Minibinder designs against the tryptophan synthase alpha chain

The target is a bacterial tryptophan synthase alpha chain.

Target sequence: MLRGRGPVAGARIGACAGRRQTLGAEKPGHAGSDRAFRTRRQGYADADKSHRPRPVCRQPTQRGAGQVKPHARISAALRDANAAGKTGLVPYITAGYPDKDLFIDTLRKIAAVADCVEVGVPFSDPMADGVTIQRASQQAIASGVSLRWILQQLEAAGDLGVPIILMSYLNPLLVFGYEQLADACLHSGVCGFIVPDLPLEEGDDFRAALDGCDLALIQLVTPATPPERMKILCAASKGFVYAVTIRGITGGAKALPAEVPAYLDGVRAIAEIPVCAGFGIRSAEQVASLGRHADGVIVGSALVEQLEAGNDPTDFLTALR

Starting binder sequence: MRFTPEELEEARKEHRNFVRAFMKILDGDGGGDDDDEQLIEDFEEAQWNFHRRMRELRRRQRR

Here is the predicted structure of the unmutated complex.
Amino acid sequence: MLRGRGPVAGARIGACAGRRQTLGAEKPGHAGSDRAFRTRRQGYADADKSHRPRPVCRQPTQRGAGQVKPHARISAALRDANAAGKTGLVPYITAGYPDKDLFIDTLRKIAAVADCVEVGVPFSDPMADGVTIQRASQQAIASGVSLRWILQQLEAAGDLGVPIILMSYLNPLLVFGYEQLADACLHSGVCGFIVPDLPLEEGDDFRAALDGCDLALIQLVTPATPPERMKILCAASKGFVYAVTIRGITGGAKALPAEVPAYLDGVRAIAEIPVCAGFGIRSAEQVASLGRHADGVIVGSALVEQLEAGNDPTDFLTALR
Amino acid sequence: MRFTPEELEEARKEHRNFVRAFMKILDGDGGGDDDDEQLIEDFEEAQWNFHRRMRELRRRQRR
């Protein structure tokens, strides 16, 4: 049951979603992100050097006059939730899973409860049997989900009322082309990216392309991140800082291990943007516990499992608030 | 500079280990505390290995 104190999540003015343009021409995403390290030592595909469709990228100063920049929409959504006394809620789904035809309908239901939504671009190669998100990715790819398809669906859907973030491994982004991808986000309403296999030091070209469209490249930190590195990662991040955390403490546990609050409080002391605690959230108790030390929480496989079971994502997510 | 097939395979192995560890973090069972701590430790080790490999390959490319 909601606490009854909350503005509607998300900004009502979504500049990127308000301009409908055909996405740039690129091949669909594909499996095999491992190949990128063998063949692309400079970190980008050939096409990004020759020509960019300049007419599709609006002048930065006129991107929906009076609109909040896409990366700032992410931060504002989380801050607005916090100002209303709520922990920010960032659900994750794998795009087009379990049913490709219901992707946007499911996403609309999730967006109605969430502050920001993370949409996973399916990745084809994991070895870990039984991992929910691995299973979701394999089936989504088999049904024809690609990065280009995702962007086309989001463009056609229009403003969902909350910022959308894509989570993707690097190779599909390289294949799409960084500048074309950033331009496509202006038309589809994507506000930012999480790219777990892109170290900060290898990300300059992608960050430059995203910065040119005011899009976020979100950085991950962990409990082992040294303090000097923590400052660098937090300063480089836009939207929020993704703090990898222990989850899974059930209602039987009285408190988080002391290391978790100390770690999260340390990240928040450094970061000038919201901090989201990641992964494994399954209950309102976990949300409340992490929310004392983070600005938002990311709900991953638990939501995907609800969708697999045919359950209403709205009921599940509302119970976490 | 070109890399040997062995160097590329080692990099691919470390990338796969990282992706597996990250996907286990995303999946998060909500099990016992030992399982959660191990998942984080495995991820941190896999991340360290992968980032170290990437730095090594980058240094060699600049030659």

All structures here are computed models, and the effects on binding are estimates that no experiment has tested.

Design 1. L26S+F50E sharply decreases predicted affinity. In the starting binder, L26 on helix 1 rests against target I133, and F50 on helix 2 against target D197. The variant has no reliable modeled pose. Serine offers little nonpolar surface and glutamate would put a negative charge beside an aspartate, so either edit could be responsible. The starting binder remains the incumbent.

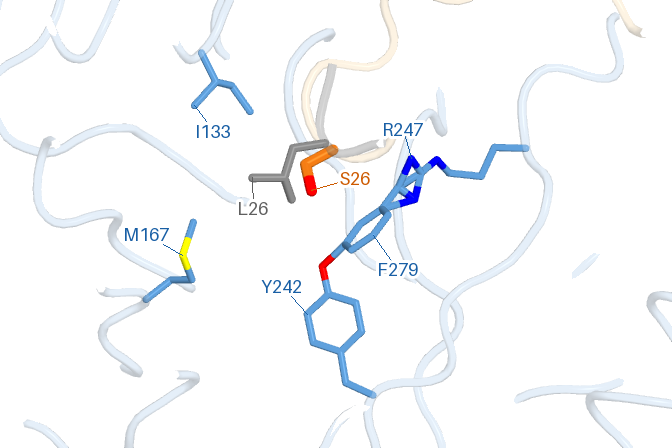
L26S overlaid on the earlier pose near target I133, M167 and F279, with the old side chain gray, the new one orange and target residues blue. Throughout, dashed lines are the polar contacts of just the one model drawn; the text goes by what most predictions agree on, which may be fewer bonds.

Design 2. With F22V+I25D, predicted affinity decreases steeply, and both edits are dropped. On helix 1 of the incumbent, F22 sits among target M167, Y169, P196 and L220, while I25 meets target F279. The model cannot place the variant with confidence. Valine probably underfills this hydrophobic pocket, and aspartate is a poor partner for a phenyl ring.

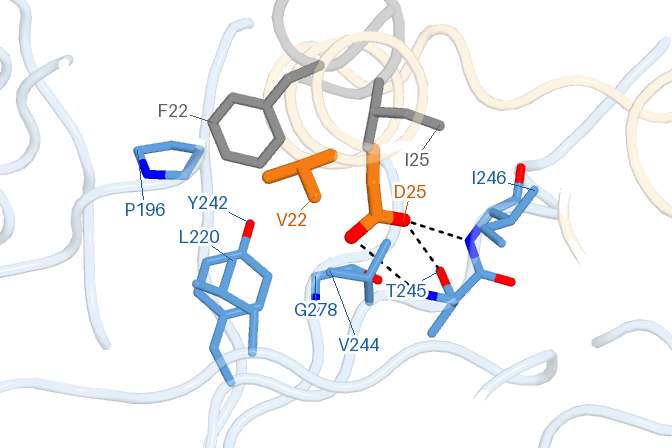
F22V+I25D with target P196, L220, Y242 and V244.

Design 3. M54L increases predicted affinity. The binder's M54, on helix 2, only grazes target E202, whereas L54 settles against target P199. The pose shifts, and binder D27 no longer packs against target T132. A compact, branched hydrophobe plausibly suits the proline ring better than a flexible methionine does. This design becomes the incumbent.

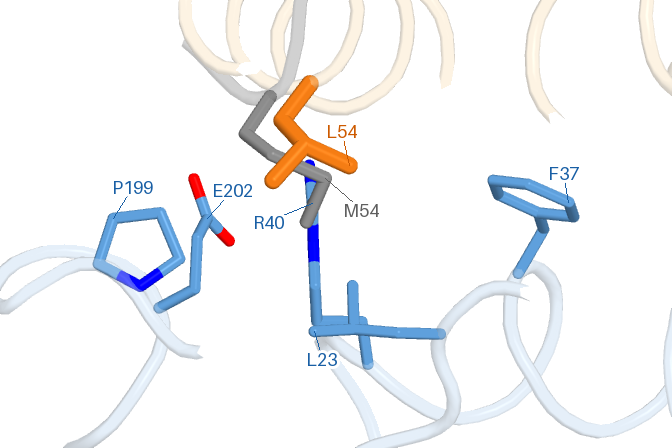
M54L with target P199 and E202.

Design 4. F22E+F43D brings a large decrease in predicted affinity. Binder F22 fills the pocket around target M167 and L220, and F43 on helix 2 covers target T222. With both rings replaced by acids, no dependable pose emerges. Burying a carboxylate is costly, which probably matters most in the pocket, though the edits are not tested separately. Neither is kept.

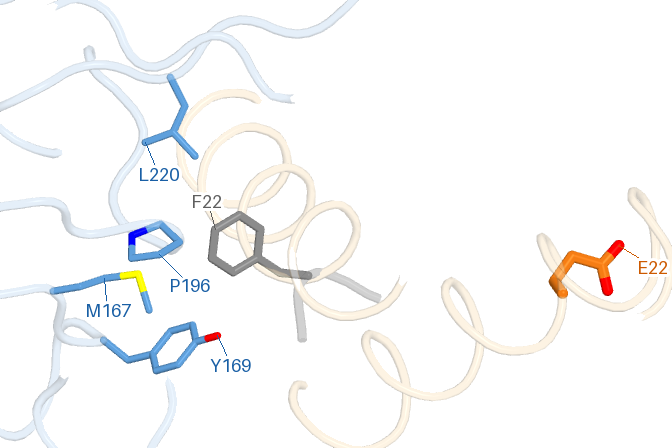
F22E overlaid on the earlier pose among target M167, Y169, P196 and L220.

Design 5. For R16Y+Q61H, predicted affinity decreases markedly, so the incumbent stays. Binder R16 on helix 1 only brushes target D125 and M127, while Y16 lies against the loop at F123, D125 and P126. Binder position 61 has no lasting contact in either form. The pose moves, separating binder R20 from target M127 and binder I40 from target P223. The tyrosine may gain its contacts at the expense of the fit elsewhere, but the contacts do not clearly explain a loss this large.

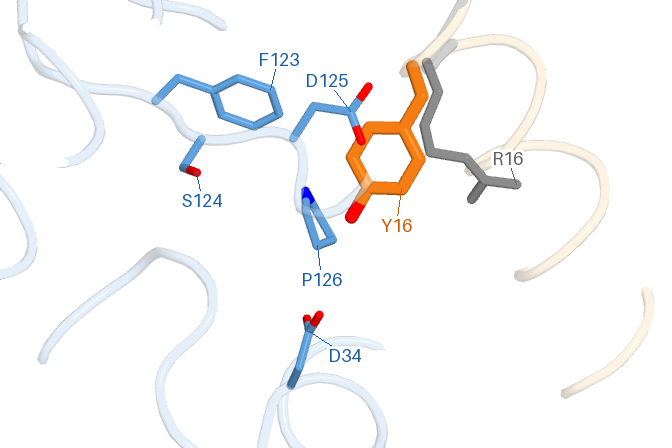
R16Y with target F123, D125 and P126.

Design 6. R55Y leaves predicted affinity essentially unchanged. Neither arginine nor tyrosine at this helix 2 position engages the target steadily, although a shift in pose restores the packing of binder D27 against target T132. An aromatic ring seems to add little where it has no partner. The edit is not carried forward.

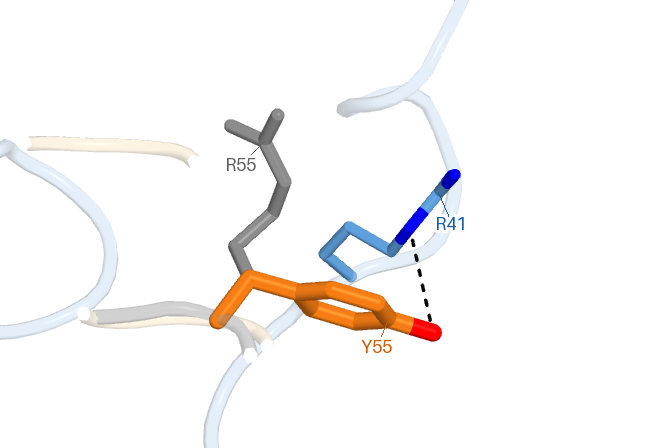
R55Y near target R41, with the old binder overlaid on the new pose.

Design 7. Predicted affinity increases with L26K+E37R. Binder L26 contacts target I133, M167 and F279. In the shifted pose, K26 lies along target Y92 and I133, forms a salt bridge with E118 and makes a backbone-to-backbone hydrogen bond with S301. Lysine appears to suit this site because its carbon chain can pack while its tip reaches an acid. On helix 2, binder E37 sits close to the like-charged target E259, and R37 removes that repulsion while only skimming target I246. Either edit may supply the gain, and both enter the incumbent.

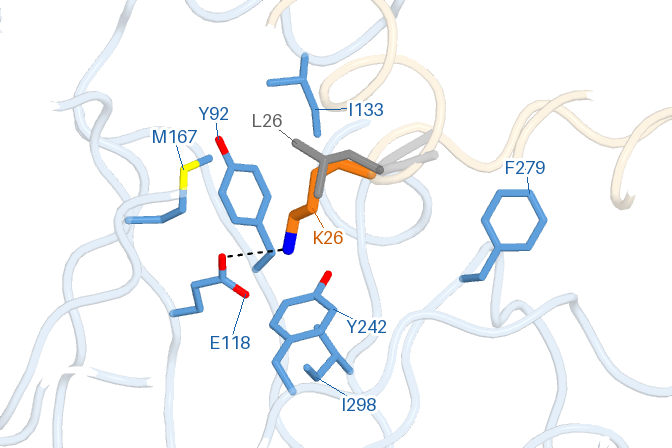
L26K with target Y92, E118, I133 and M167.

Design 8. F18E+R58E decreases predicted affinity substantially and is discarded. In the incumbent, F18 on helix 1 lies over target P196 and D197, and R58 on helix 2 forms a salt bridge with target E202. The variant finds no trustworthy pose. Each new glutamate would face an acidic residue, so charge repulsion is a likely cause.

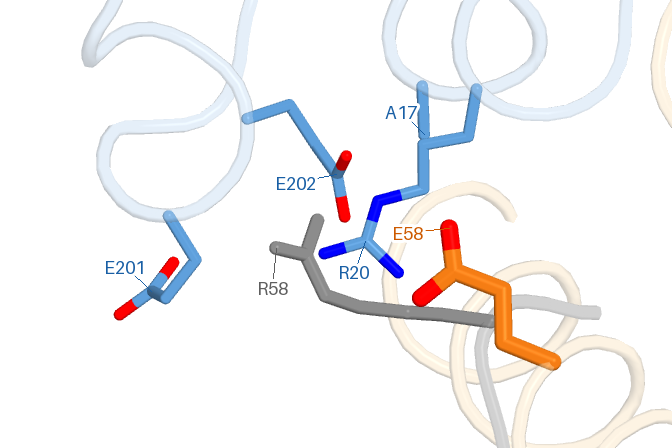
R58E overlaid on the earlier pose near target E201 and E202.

Design 9. D27F+G28T yields an increase in predicted affinity. Binder D27, at the end of helix 1, hydrogen-bonds to target T132 and S301 but lies near the negative charge of E305. F27 instead packs against target Y92 and I133 and keeps the backbone hydrogen bond to S301. In the binder's loop, G28 has a backbone hydrogen bond to target R247, while T28 makes no steady contact. As the pose adjusts, binder K26 trades target I133 for M167, binder L54 reaches target A9, and binder D36 loses its salt bridge to target R247. Nonpolar packing and relief of repulsion probably outweigh the lost polar bonds, though neither edit is isolated. The pair joins the incumbent.

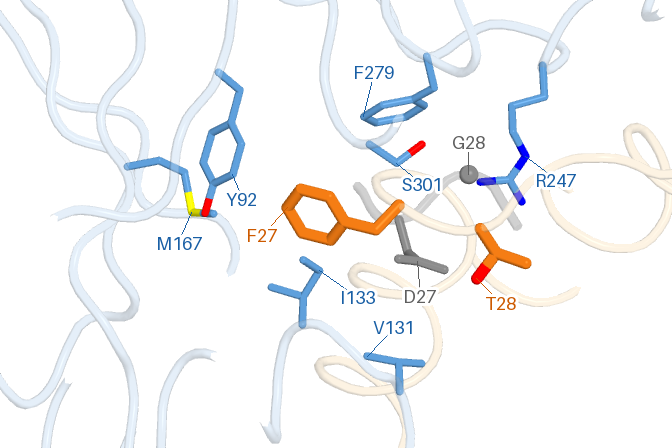
D27F+G28T with target Y92, I133, R247 and S301.

Design 10. After Q61A, predicted affinity holds about level. The pose shifts, but neither side chain at this position near the end of helix 2 stays in contact with the target. The glutamine appears dispensable, and alanine offers no advantage, so the incumbent is retained.

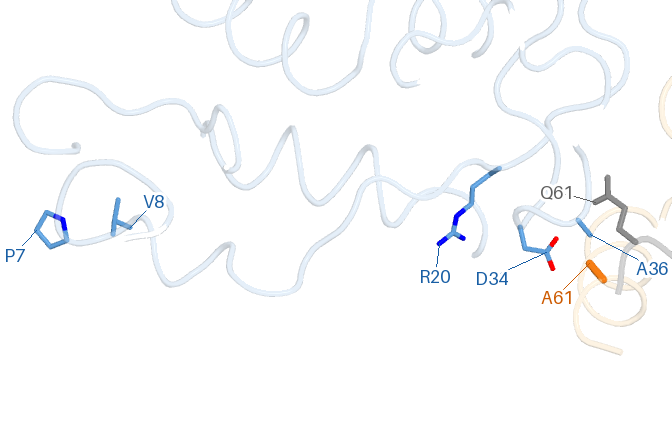
Q61A near target P7, V8 and R20.

Design 11. A large decrease in predicted affinity follows F3Y+R58E. Binder F3, in the N-terminal loop, leans on target R12, and binder R58 pairs with target E202. Neither Y3 nor E58 keeps a steady contact. In the altered pose, binder H15 loses its hydrogen bond to target D197, and binder F18 moves from target P196 and D197 to T222. As in design 8, reversing the charge at position 58 is a plausible cause, but the accompanying edit may contribute. Both are rejected.

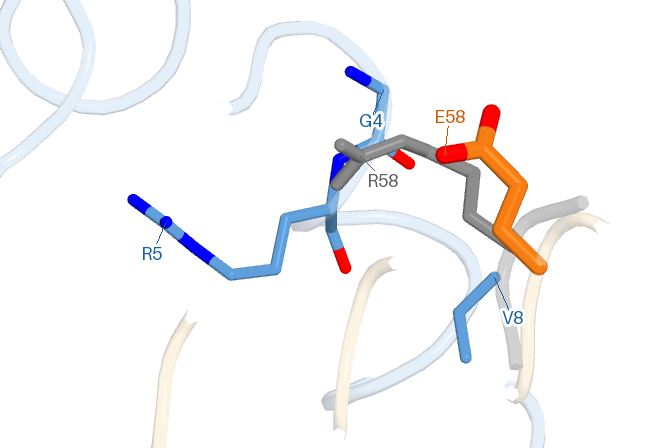
R58E near target G4, R5 and V8, with the old binder overlaid on the new pose.

Design 12. H15L+F27D decreases predicted affinity heavily, and neither edit is adopted. Binder H15 on helix 1 touches target I13 and A15 and hydrogen-bonds to D197, while binder F27 lies against target Y92 and I133. No convincing pose is found for the variant. Leucine cannot make the histidine's hydrogen bond, and aspartate gives up the aromatic packing. Earlier incumbents dock with D27, so that residue by itself seems unlikely to explain the loss of the pose.

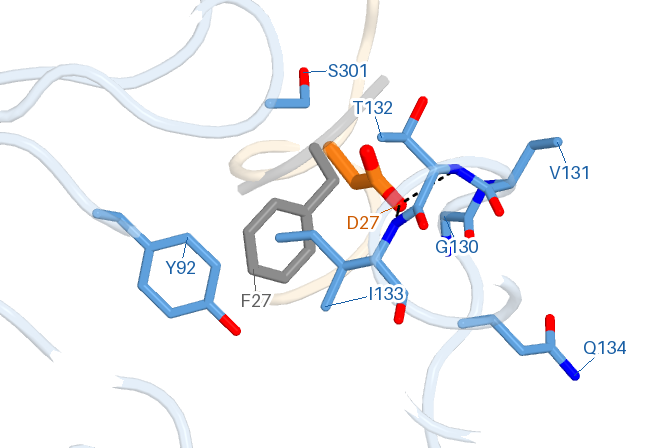
F27D with target Y92, V131, I133 and S301.

Design 13. With F18R+R37K, predicted affinity decreases by a wide margin. In the incumbent, F18 covers target P196 and D197, and R37 now forms a salt bridge with target E259. The variant's placement is too uncertain to assign contacts. Lysine preserves the positive charge, so losing the ring is the likelier cause. A positive residue at position 18 evidently does not rescue this pair, despite the nearby acid. The incumbent stands.

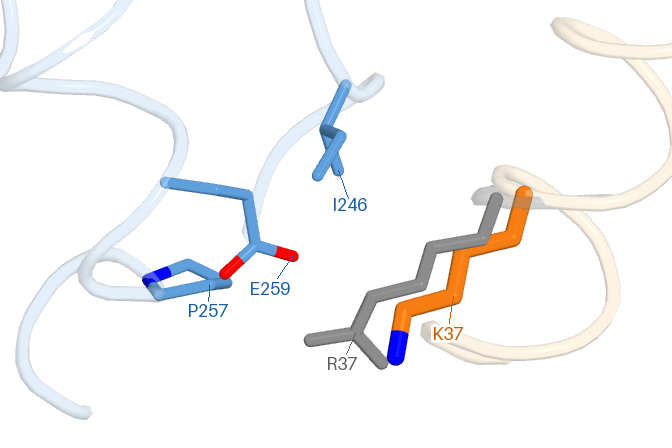
R37K overlaid on the earlier pose near target I246, P257 and E259.

Design 14. R16M+Q61L makes no appreciable difference to predicted affinity. Binder R16 rests on target M127, whereas M16 reaches F123 and D125. Binder L61 touches target A9, where the glutamine has no steady partner. With the shift in pose, binder F50 gains target P199, but binder M23 leaves target Y169 and binder L54 leaves target A9. The gains and losses may simply cancel, and the edits are not kept.

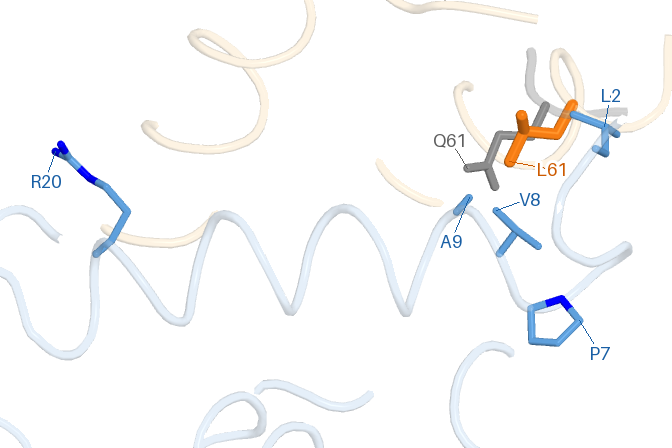
Q61L with target P7, V8 and A9.

Design 15. Predicted affinity decreases greatly for F18Q+D33I. Binder Q18 stays against target D197 and hydrogen-bonds to the backbone of P196, but lacks the ring's packing on that proline. Binder I33, on helix 2, meets target I246 and P257, where D33 has no stable contact. The binder repositions, and its F22, E44 and F50 lose contacts with target Y169, A224 and D197, respectively. All tested replacements of F18 accompany large decreases, which suggests that the ring helps seat helix 1, although each comes with a second edit. The incumbent is unchanged.

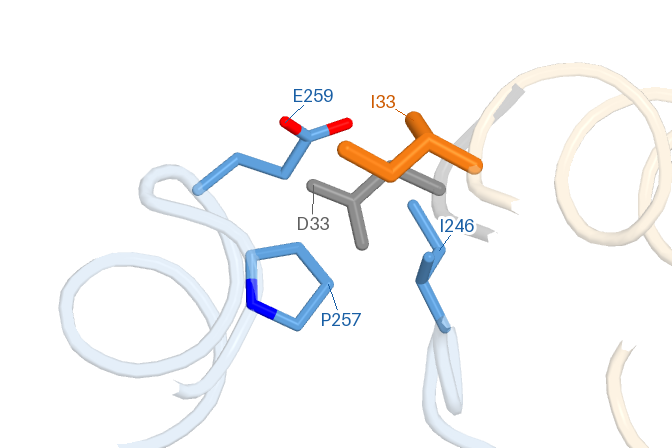
D33I near target I246, P257 and E259, with the old binder overlaid on the new pose.

Design 16. H15L alone causes a large decrease in predicted affinity and is not kept. Binder L15 still touches target D197, but the histidine's hydrogen bond to it is gone, as is the packing against target I13 and A15. The pose shifts, and a new contact between binder F50 and target P199 does not compensate. The aspartate appears to need a polar partner here, and this edit could account for much of the loss in design 12.

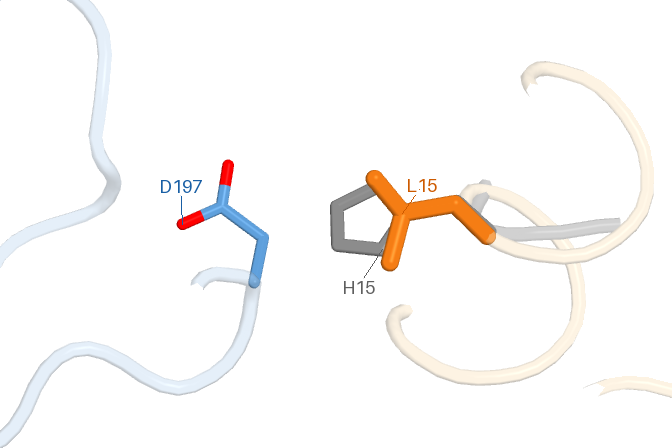
H15L beside target D197, with the old binder overlaid on the new pose.

The best binder overall is design 9, which carries L26K+D27F+G28T+E37R+M54L. Its predicted affinity is far higher than that of the starting binder, and its interface is modeled with confidence.

Final binder sequence: MRFTPEELEEARKEHRNFVRAFMKIKFTDGGGDDDDRQLIEDFEEAQWNFHRRLRELRRRQRR

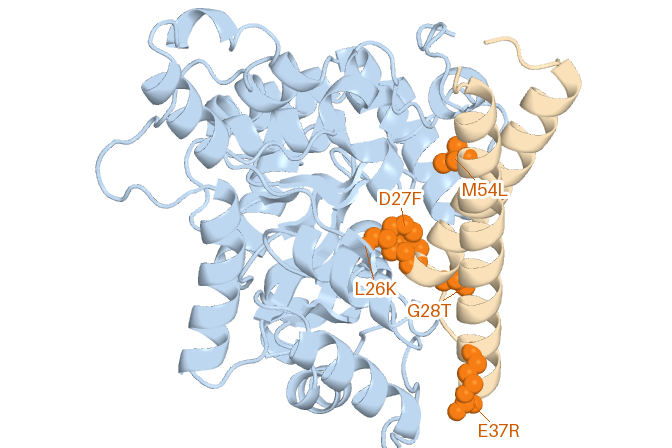
The whole final complex, with the target pale blue, the binder pale orange and side chains that differ from the start shown as orange spheres.

On the binder's helix 1, the predictions favor a hydrogen-bonding histidine at position 15 facing target D197, a phenyl ring at 18 over target P196, and a large hydrophobe at 22 among target M167, Y169 and L220. Toward the end of that helix, they favor a nonpolar residue at 25 against target F279, a lysine at 26 that reaches target E118 and Y242, and an aromatic ring at 27 against target Y92 and I133.

On helix 2, the favored designs put arginines at positions 37 and 58 opposite target E259 and E202, and leucine at 54 against target P199. They retain F43 on target T222 and F50 on target D197, along with E44, which hydrogen-bonds to target T222 and the A224 backbone and is never varied. Only positions 15 and 54 are shown to matter by single edits, and the other preferences are inferred from pairs.

The predictions argue against acids facing the target's acidic residues, small or charged side chains in the pocket around binder F22, and trading the hydrogen bond of binder H15 for nonpolar bulk. Binder positions 55 and 61 offer little in the substitutions tried, and new contacts at the edge of the interface bring no predicted gain when established ones are lost.